# Side-chain substitutions in a minibinder against a Thermofilum protein

The target is a peptidase S74 domain-containing protein from Thermofilum.

Target sequence: MGRATPSVREKYLQLLNELEAEFVELLRRERREAYIYVKKAWGEELGAVTNYPNPYLLGSLLLVSVLDLEWRLRELERRLRDLEDEVERISSG

Starting binder: MSSDEKYDILFRALASQPDVDTPEDRRAFAEIALEAAREIGSERLYDELRDRAERLLGRAAAGEGVTFSDVFDALVDTGFRVLREEEQ

In silico complex, binder last:
């Protein structure tokens, strides 16, 4: 039984295999470690990626990465503000 | 075993992840990480990963909102941190 056209999910898995075998191995260790987190974010939004009709799969994945990083930055800023407030509260006691 | 070989073993273990967040998947990921520590042969790596996983999985079993992402972040951070420290 042959395949007519791979699904977006199949294309995604093929892309991961290629990246991990041929690109990720060329990176220094810190970037290989970072890739694990990037891949996790891709998996978390894969439903949106598979339902968005975009022939440029890597573009959709990169957009997910940008969105994830923007949110993490905002969360870090919020946590920093919370810590600054807690430090001020302690030093006021 | 070389430092590069240890990193490769840990990377391959921790780069795997399920598509669905289930209690079984959280535990399975922890077991994959522990098996990598056994293959590497680092008792410290095994102990730190086990201790971190048991705390998180215990909290999940107690009804706390522990997700796969929580387990993933904790074990990936712990694993690579310990390997870096052992290299020094």
């Amino acid at each position: 039984m042959g395949r007519a056209t791979p699904s977006v999910r199949e294309k995604y898995l093929q892309l991961l295999n290629e990246l991990e075998a041929e690109f990720v191995e060329l990176l220094r260790r810190e970037r290989r470690e970072a890739y694990i987190y990037v891949k996790k974010a891709w998996g978390e939004e894969l439903g949106a990626v598979t339902n968005y009709p975009n022939p440029y799969l890597l573009g959709s994945l990169l957009l997910v990465s940008v969105l994830d990083l923007e949110w993490r930055l905002r969360e870090l800023e919020r946590r920093l503000r919370d810590l600054e407030d807690e430090v001020e509260r302690i030093s006021s006691g | 075993m070389s430092s590069d070989e240890k990193y490769d073993i840990l990377f391959r273990a921790l780069a795997s992840q399920p598509d669905v967040d289930t209690p079984e998947d959280r535990r399975a990921f922890a077991e994959i990480a522990l098996e990598a520590a056994r293959e590497i042969g680092s008792e410290r790596l095994y102990d730190e990963l086990r201790d971190r996983a048991e705390r998180l999985l215990g909290r999940a079993a107690a009804g706390e909102g522990v997700t796969f992402s929580d387990v993933f972040d904790a074990l990936v951070d712990t694993g690579f941190r310990v390997l870096r420290e052992e290299e020094q």

All structures and binding changes described here are computed predictions, not measurements.

## F11L/Q17D/D19Y

In the binder's first helix, F11 lies against target V24, R32, Y35 and I36, and Q17 against K40; binder loop residue D19 forms a salt bridge with target R9. Replacing all three is predicted to be harmless but no help, so the start remains the running best. L11 keeps only target R32 and I36, D17 disengages, and Y19 meets target K40. A new hydrogen bond from binder S69 to target E44 may offset the losses.

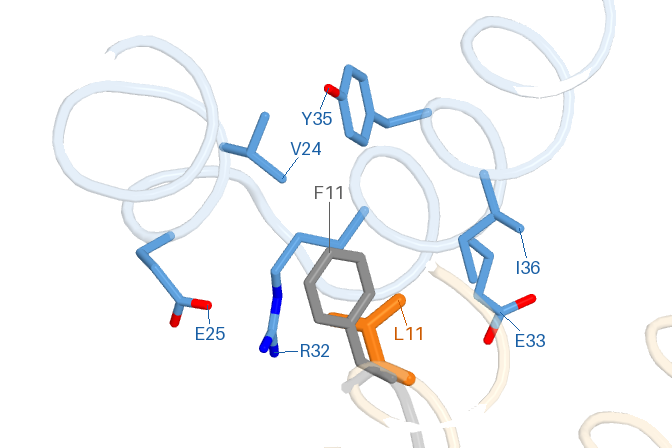
F11L, with the old side chain gray, the new one orange, and target residues including V24, R32 and I36 blue. Throughout, dashed lines are the polar contacts of just the one model drawn; a bond that most other predictions lack is treated as absent in the text.

## S3D/F11L/R84M

F11L now accompanies substitutions at binder S3, which hydrogen-bonds to target R29, and R84, which pairs with target E33 from the fourth helix. The modelled interaction gets much weaker, and the variant cannot be placed reliably. Since L11 is tolerated in the previous combination, suspicion falls on the other substitutions, perhaps the lost charge pair.

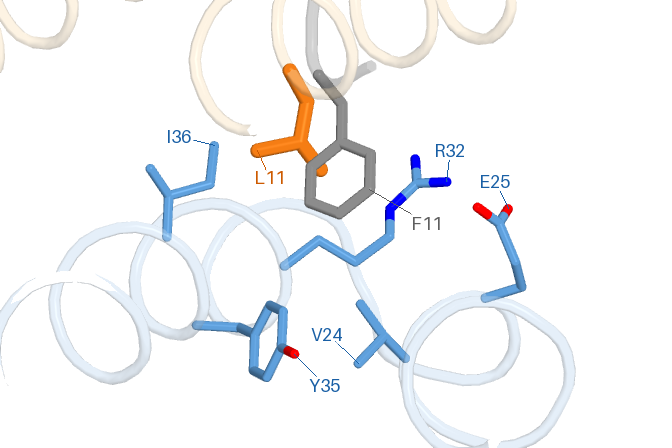
F11L overlaid on the earlier pose, near target V24, R32 and I36.

## Y7L/D8S/E87D

Binder Y7 rests against target R29, while binder D8 and E87 form salt bridges with target R32 and R29, respectively. This variant is expected to reduce affinity. Its binding geometry is uncertain, but shorter side chains and a missing charge plausibly serve these arginines less well.

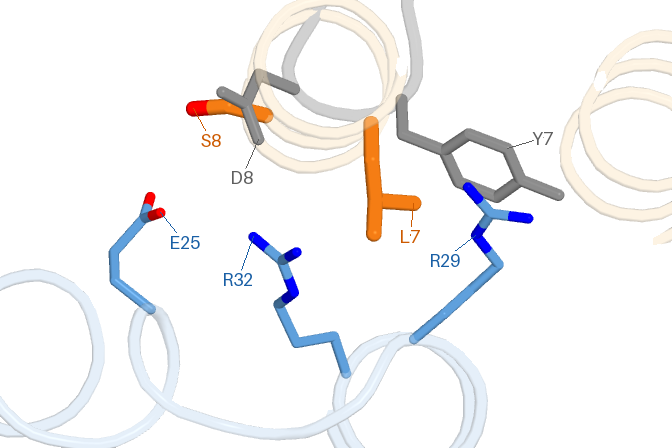
Y7L/D8S beside target E25, R29 and R32.

## S69D/F72W/F80W

Along the binder's fourth helix, S69 hydrogen-bonds to target K40, F72 covers target I36, Y37 and K40, and F80 meets target E33 and I36. The combination is predicted to be very harmful. No dependable arrangement emerges; the tryptophans may be too bulky for this helical face.

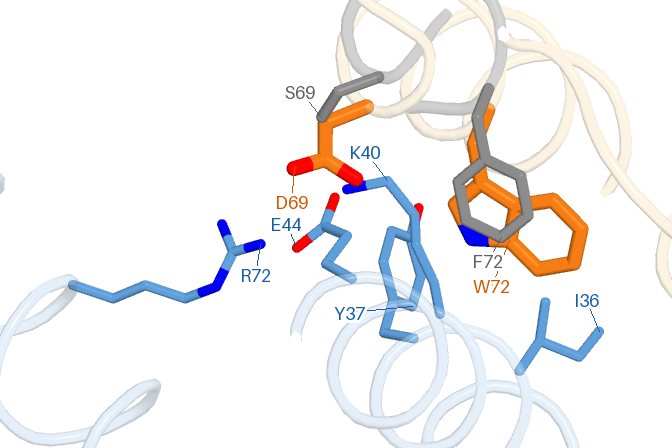
F72W and S69D overlaid on the earlier pose, near target I36, Y37, K40 and E44.

## A15K

Binder A15, in the first helix, engages target K39 through a backbone hydrogen bond. Lysine here is expected to enhance affinity, and the variant becomes the running best. K15 preserves that bond and adds a salt bridge to target E20, so the gain probably comes from reaching an acidic group that alanine leaves unused.

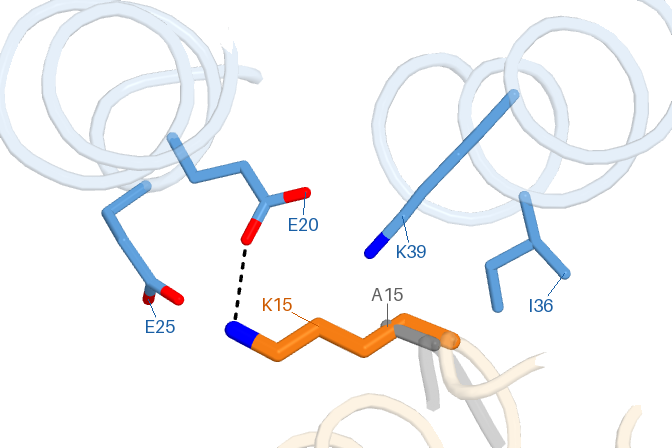
A15K among target E20, E25, I36 and K39.

## F11Y

This substitution adds a hydroxyl to the binder ring that contacts target V24, R32, Y35 and I36. Predicted affinity is essentially unchanged, and the running best keeps F11. Tyrosine retains all those neighbours except Y35, suggesting that the hydroxyl fits but contributes little here.

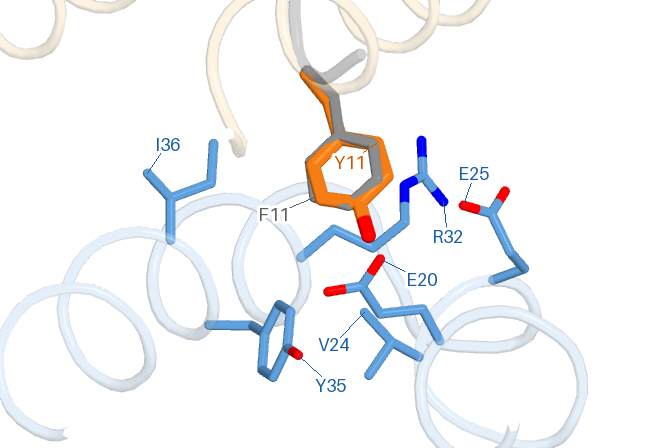
F11Y beside target V24, R32, Y35 and I36.

## Q17G

Near the end of the binder's first helix, Q17 leans on target K40 and hydrogen-bonds to its backbone. Glycine is expected neither to help nor to hurt, and is not adopted. G17 makes no lasting contact, which implies that the glutamine's interactions are dispensable.

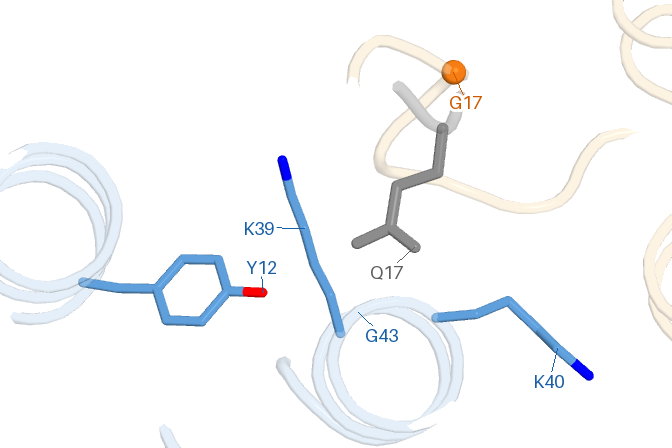
Q17G near target Y12, K39, K40 and G43.

## P18V/E24R/F72H

Binder P18, ending the first helix, and E24, in the loop, have no stable target partners; F72 touches target I36 and K40. The modelled interaction gets stronger, and all three substitutions join the running best.

V18 now meets target K39 and K40, R24 grazes target K40, G43 and E44, and H72 contacts target I36, Y37 and K40. Binder V20 settles against target R9, Y12 and L46, while binder D19 loses its salt bridge. Better nonpolar packing around the loop may explain the gain, though no single substitution can be credited.

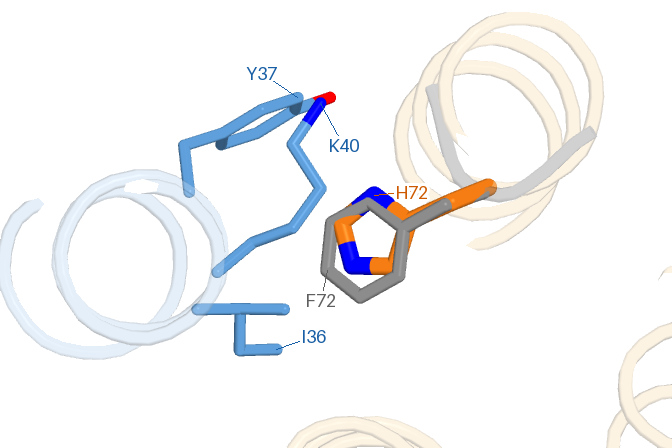
F72H against target I36, Y37 and K40.

## H72W

Binder H72, lying across target I36, Y37 and K40, receives a larger ring system. This is expected to hurt greatly. W72 keeps the same neighbours, but binder F11 loses target V24 and Y35, and binder R12 loses a salt bridge to target E25. Extra bulk on the fourth helix seems to disturb the seating of the first.

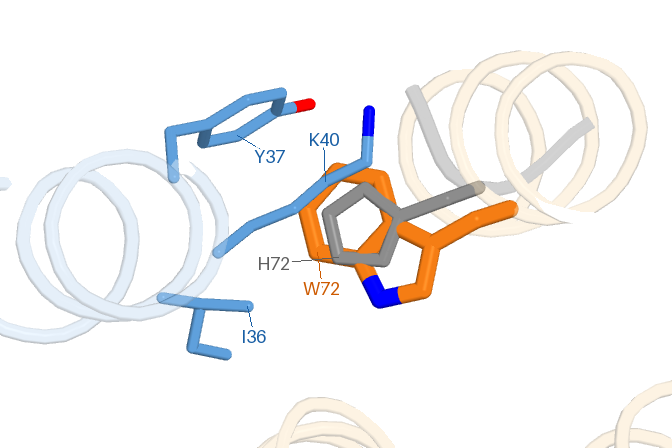
H72W against target I36, Y37 and K40.

## S3D/H72W/D73E

H72W is combined with substitutions at binder S3, hydrogen-bonded to target R29, and D73, which touches target Y37 and pairs with K40 and R72. Predicted affinity falls sharply. E73 preserves its partners and D3 only brushes R29. Despite new contacts from binder Y7 and K15, the first-helix losses seen with H72W alone recur, making tryptophan the likely cause.

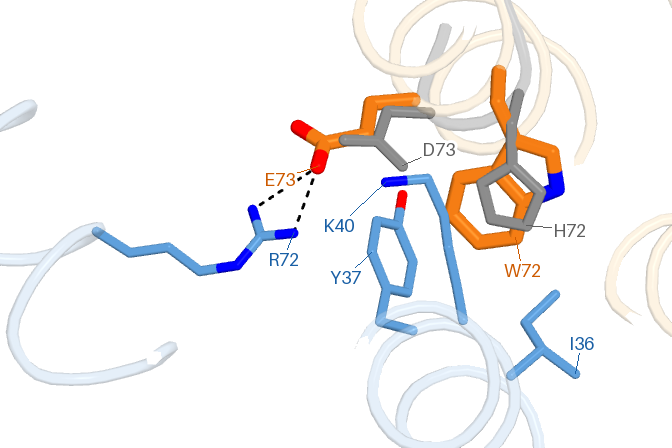
D73E and H72W beside target I36, Y37, K40 and R72.

## Y7T/V20Y/D21E

Binder Y7 contacts target R29; in the loop, V20 nestles among target R9, Y12, L13 and L46, and D21 skims L13. The variant is predicted to be harmful. Although T7 hydrogen-bonds to target R29 and E21 pairs with target R9, Y20 loses target Y12 and L13. Tyrosine may fit this patch less well than a compact aliphatic group.

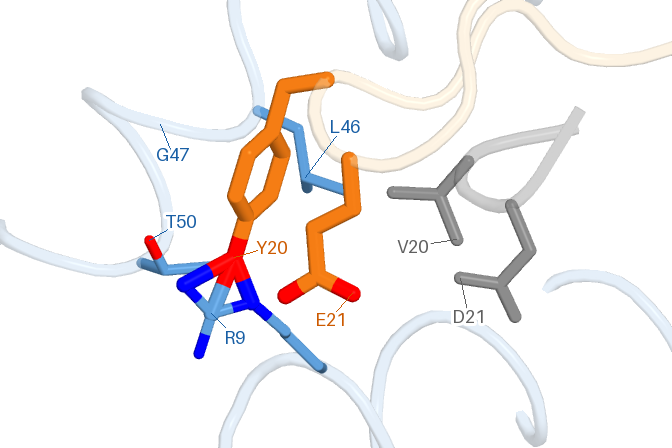
V20Y/D21E near target R9 and L46, with the old binder overlaid on the new pose.

## F11Y/Q17G/V20I

Binder F11 still lies against target V24, R32, Y35 and I36, Q17 now lacks a steady partner, and V20 occupies the patch around target L46. Together these substitutions are expected to help, giving a new running best.

Y11 gives up target V24 and Y35 but hydrogen-bonds to E25, G17 stays free, and I20 keeps valine's neighbours. Binder Y7 gains contacts with target R32 and the R29 backbone, while binder K15 loses its backbone bond. F11Y and Q17G are each neutral in an earlier setting, so fuller packing by isoleucine is a plausible cause, but so is the tyrosine's new bond.

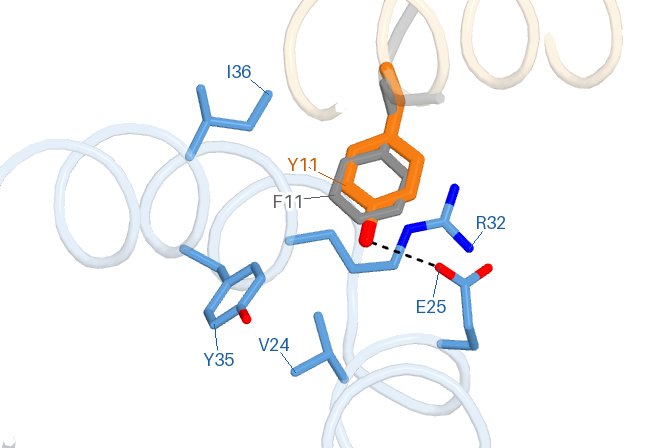
F11Y among target V24, E25, R32 and I36.

## K15F/D21N/S69Q

Binder K15 now pairs with target E20 and E25, D21 pairs with target R9, and S69 hydrogen-bonds to target K40. Replacing them makes the modelled interaction far weaker, with no trustworthy placement. Removing complementary charges from both helix and loop is a likely reason.

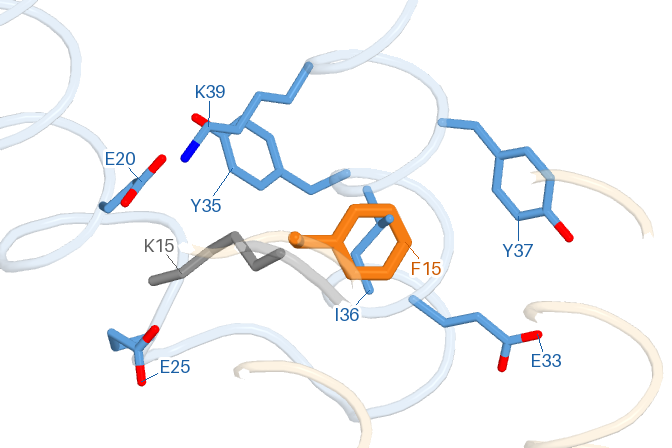
K15F overlaid on the earlier pose, near target E20, E25, Y35 and K39.

## D8G/D21K/R24M

Binder D8 and D21 form salt bridges with target R32 and R9, while R24 lightly touches target K40, G43 and E44. The variant is expected to reduce affinity substantially. G8 and M24 have no lasting partners, K21 meets target L13, and binder I20 loses target R9. The missing salt bridges probably matter, and glycine may also loosen the helix.

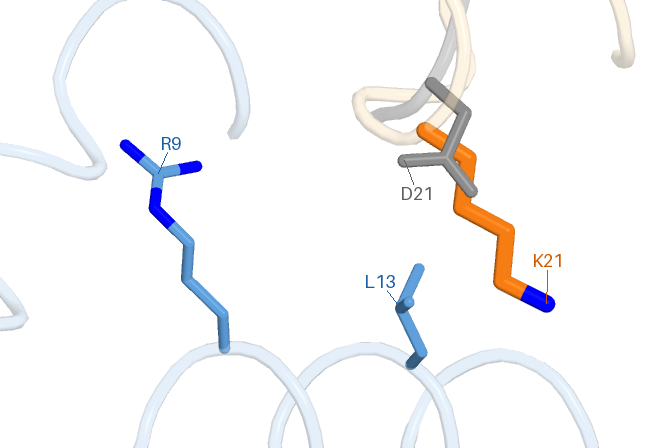
D21K beside target R9 and L13.

## L14P/D21E/F80L

Binder L14 grazes target I36 from the first helix, D21 pairs with target R9, and F80 covers target E33 and I36. These substitutions are predicted to be very harmful, leaving the binder's position unresolved. Proline may disrupt the helix, and leucine may cover less surface than the aromatic ring.

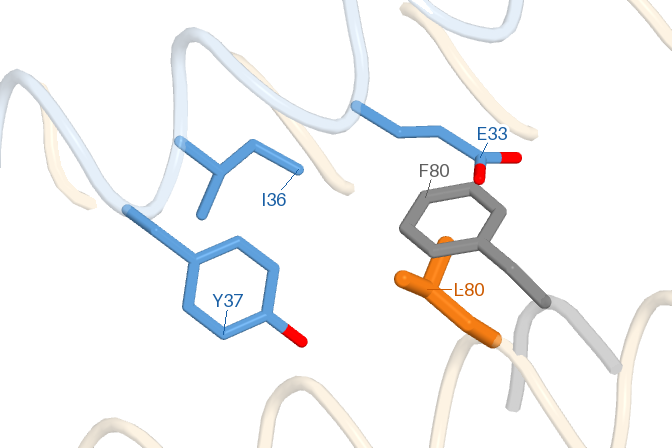
F80L beside target E33, I36 and Y37.

## D4P/D21Y/F80N

Binder D4 and D21 pair with target R29 and R9, and F80 rests on target E33 and I36. A large loss of affinity is predicted. The new contacts are too uncertain to interpret, but removing acidic partners and making a packing residue polar could each contribute.

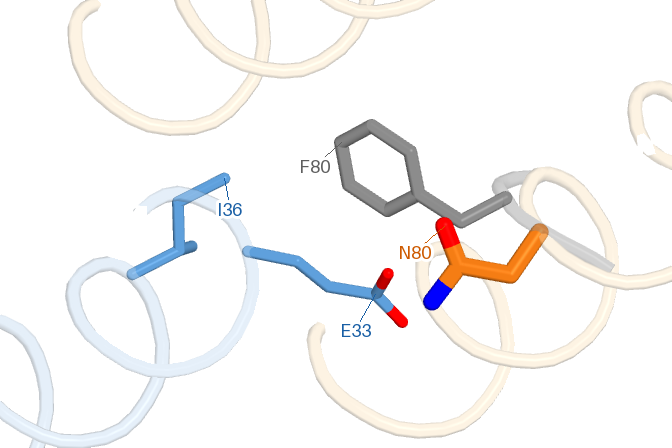
F80N overlaid on the earlier pose, near target E33 and I36.

## Y11F/L14K/R24K

Binder Y11 hydrogen-bonds to target E25, L14 sits at the edge of target I36, and R24 skirts target K40, G43 and E44. This combination is expected to hurt severely, and yields no reliable complex. Phenylalanine serves in earlier designs and R24K conserves charge, so lysine at the formerly nonpolar position 14 is the leading suspect, though it is not tested alone.

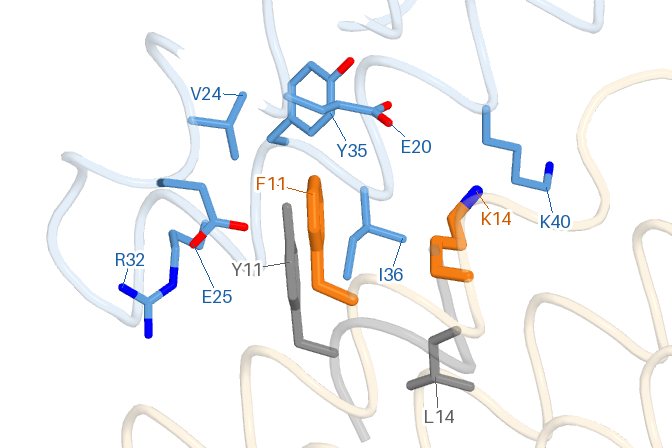
Y11F/L14K near target E25, R32, I36 and K40.

## The resulting design

The overall best carries F11Y/A15K/Q17G/P18V/V20I/E24R/F72H, and its modelled interaction is much stronger than that of the start.

Final binder: MSSDEKYDILYRALKSGVDIDTPRDRRAFAEIALEAAREIGSERLYDELRDRAERLLGRAAAGEGVTFSDVHDALVDTGFRVLREEEQ

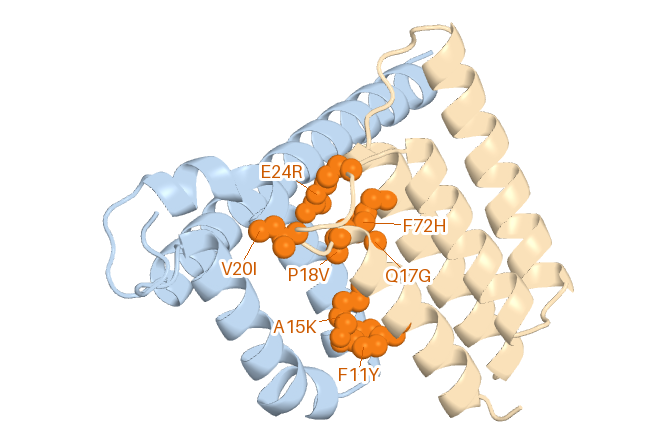
The final complex, with the target pale blue, the binder pale orange, and side chains that differ from the start as orange spheres.

## What the predictions favor

The predictions favor two binder helices covering the surface around target I36 and Y37, with aromatic residues at binder positions 7, 11 and 80, valine at 76, and a modest ring such as histidine at 72. Branched aliphatic residues extend the interface: binder V18 meets target K39 and K40, and binder I20 meets target Y12, L13 and L46.

Complementary charges surround this packing. Acidic binder residues at 4, 8, 19, 21, 73 and 87 face the target's arginines and lysines, while binder K15 pairs with target E20 and E25, and binder R84 with target E33. Lysine at 15 is the only gain shown in isolation.

Tryptophan at 72 is the clearest thing to avoid. Combined substitutions also argue, less directly, against stripping salt bridges, placing a large aromatic at 20, replacing F80, or introducing proline or charge at 14.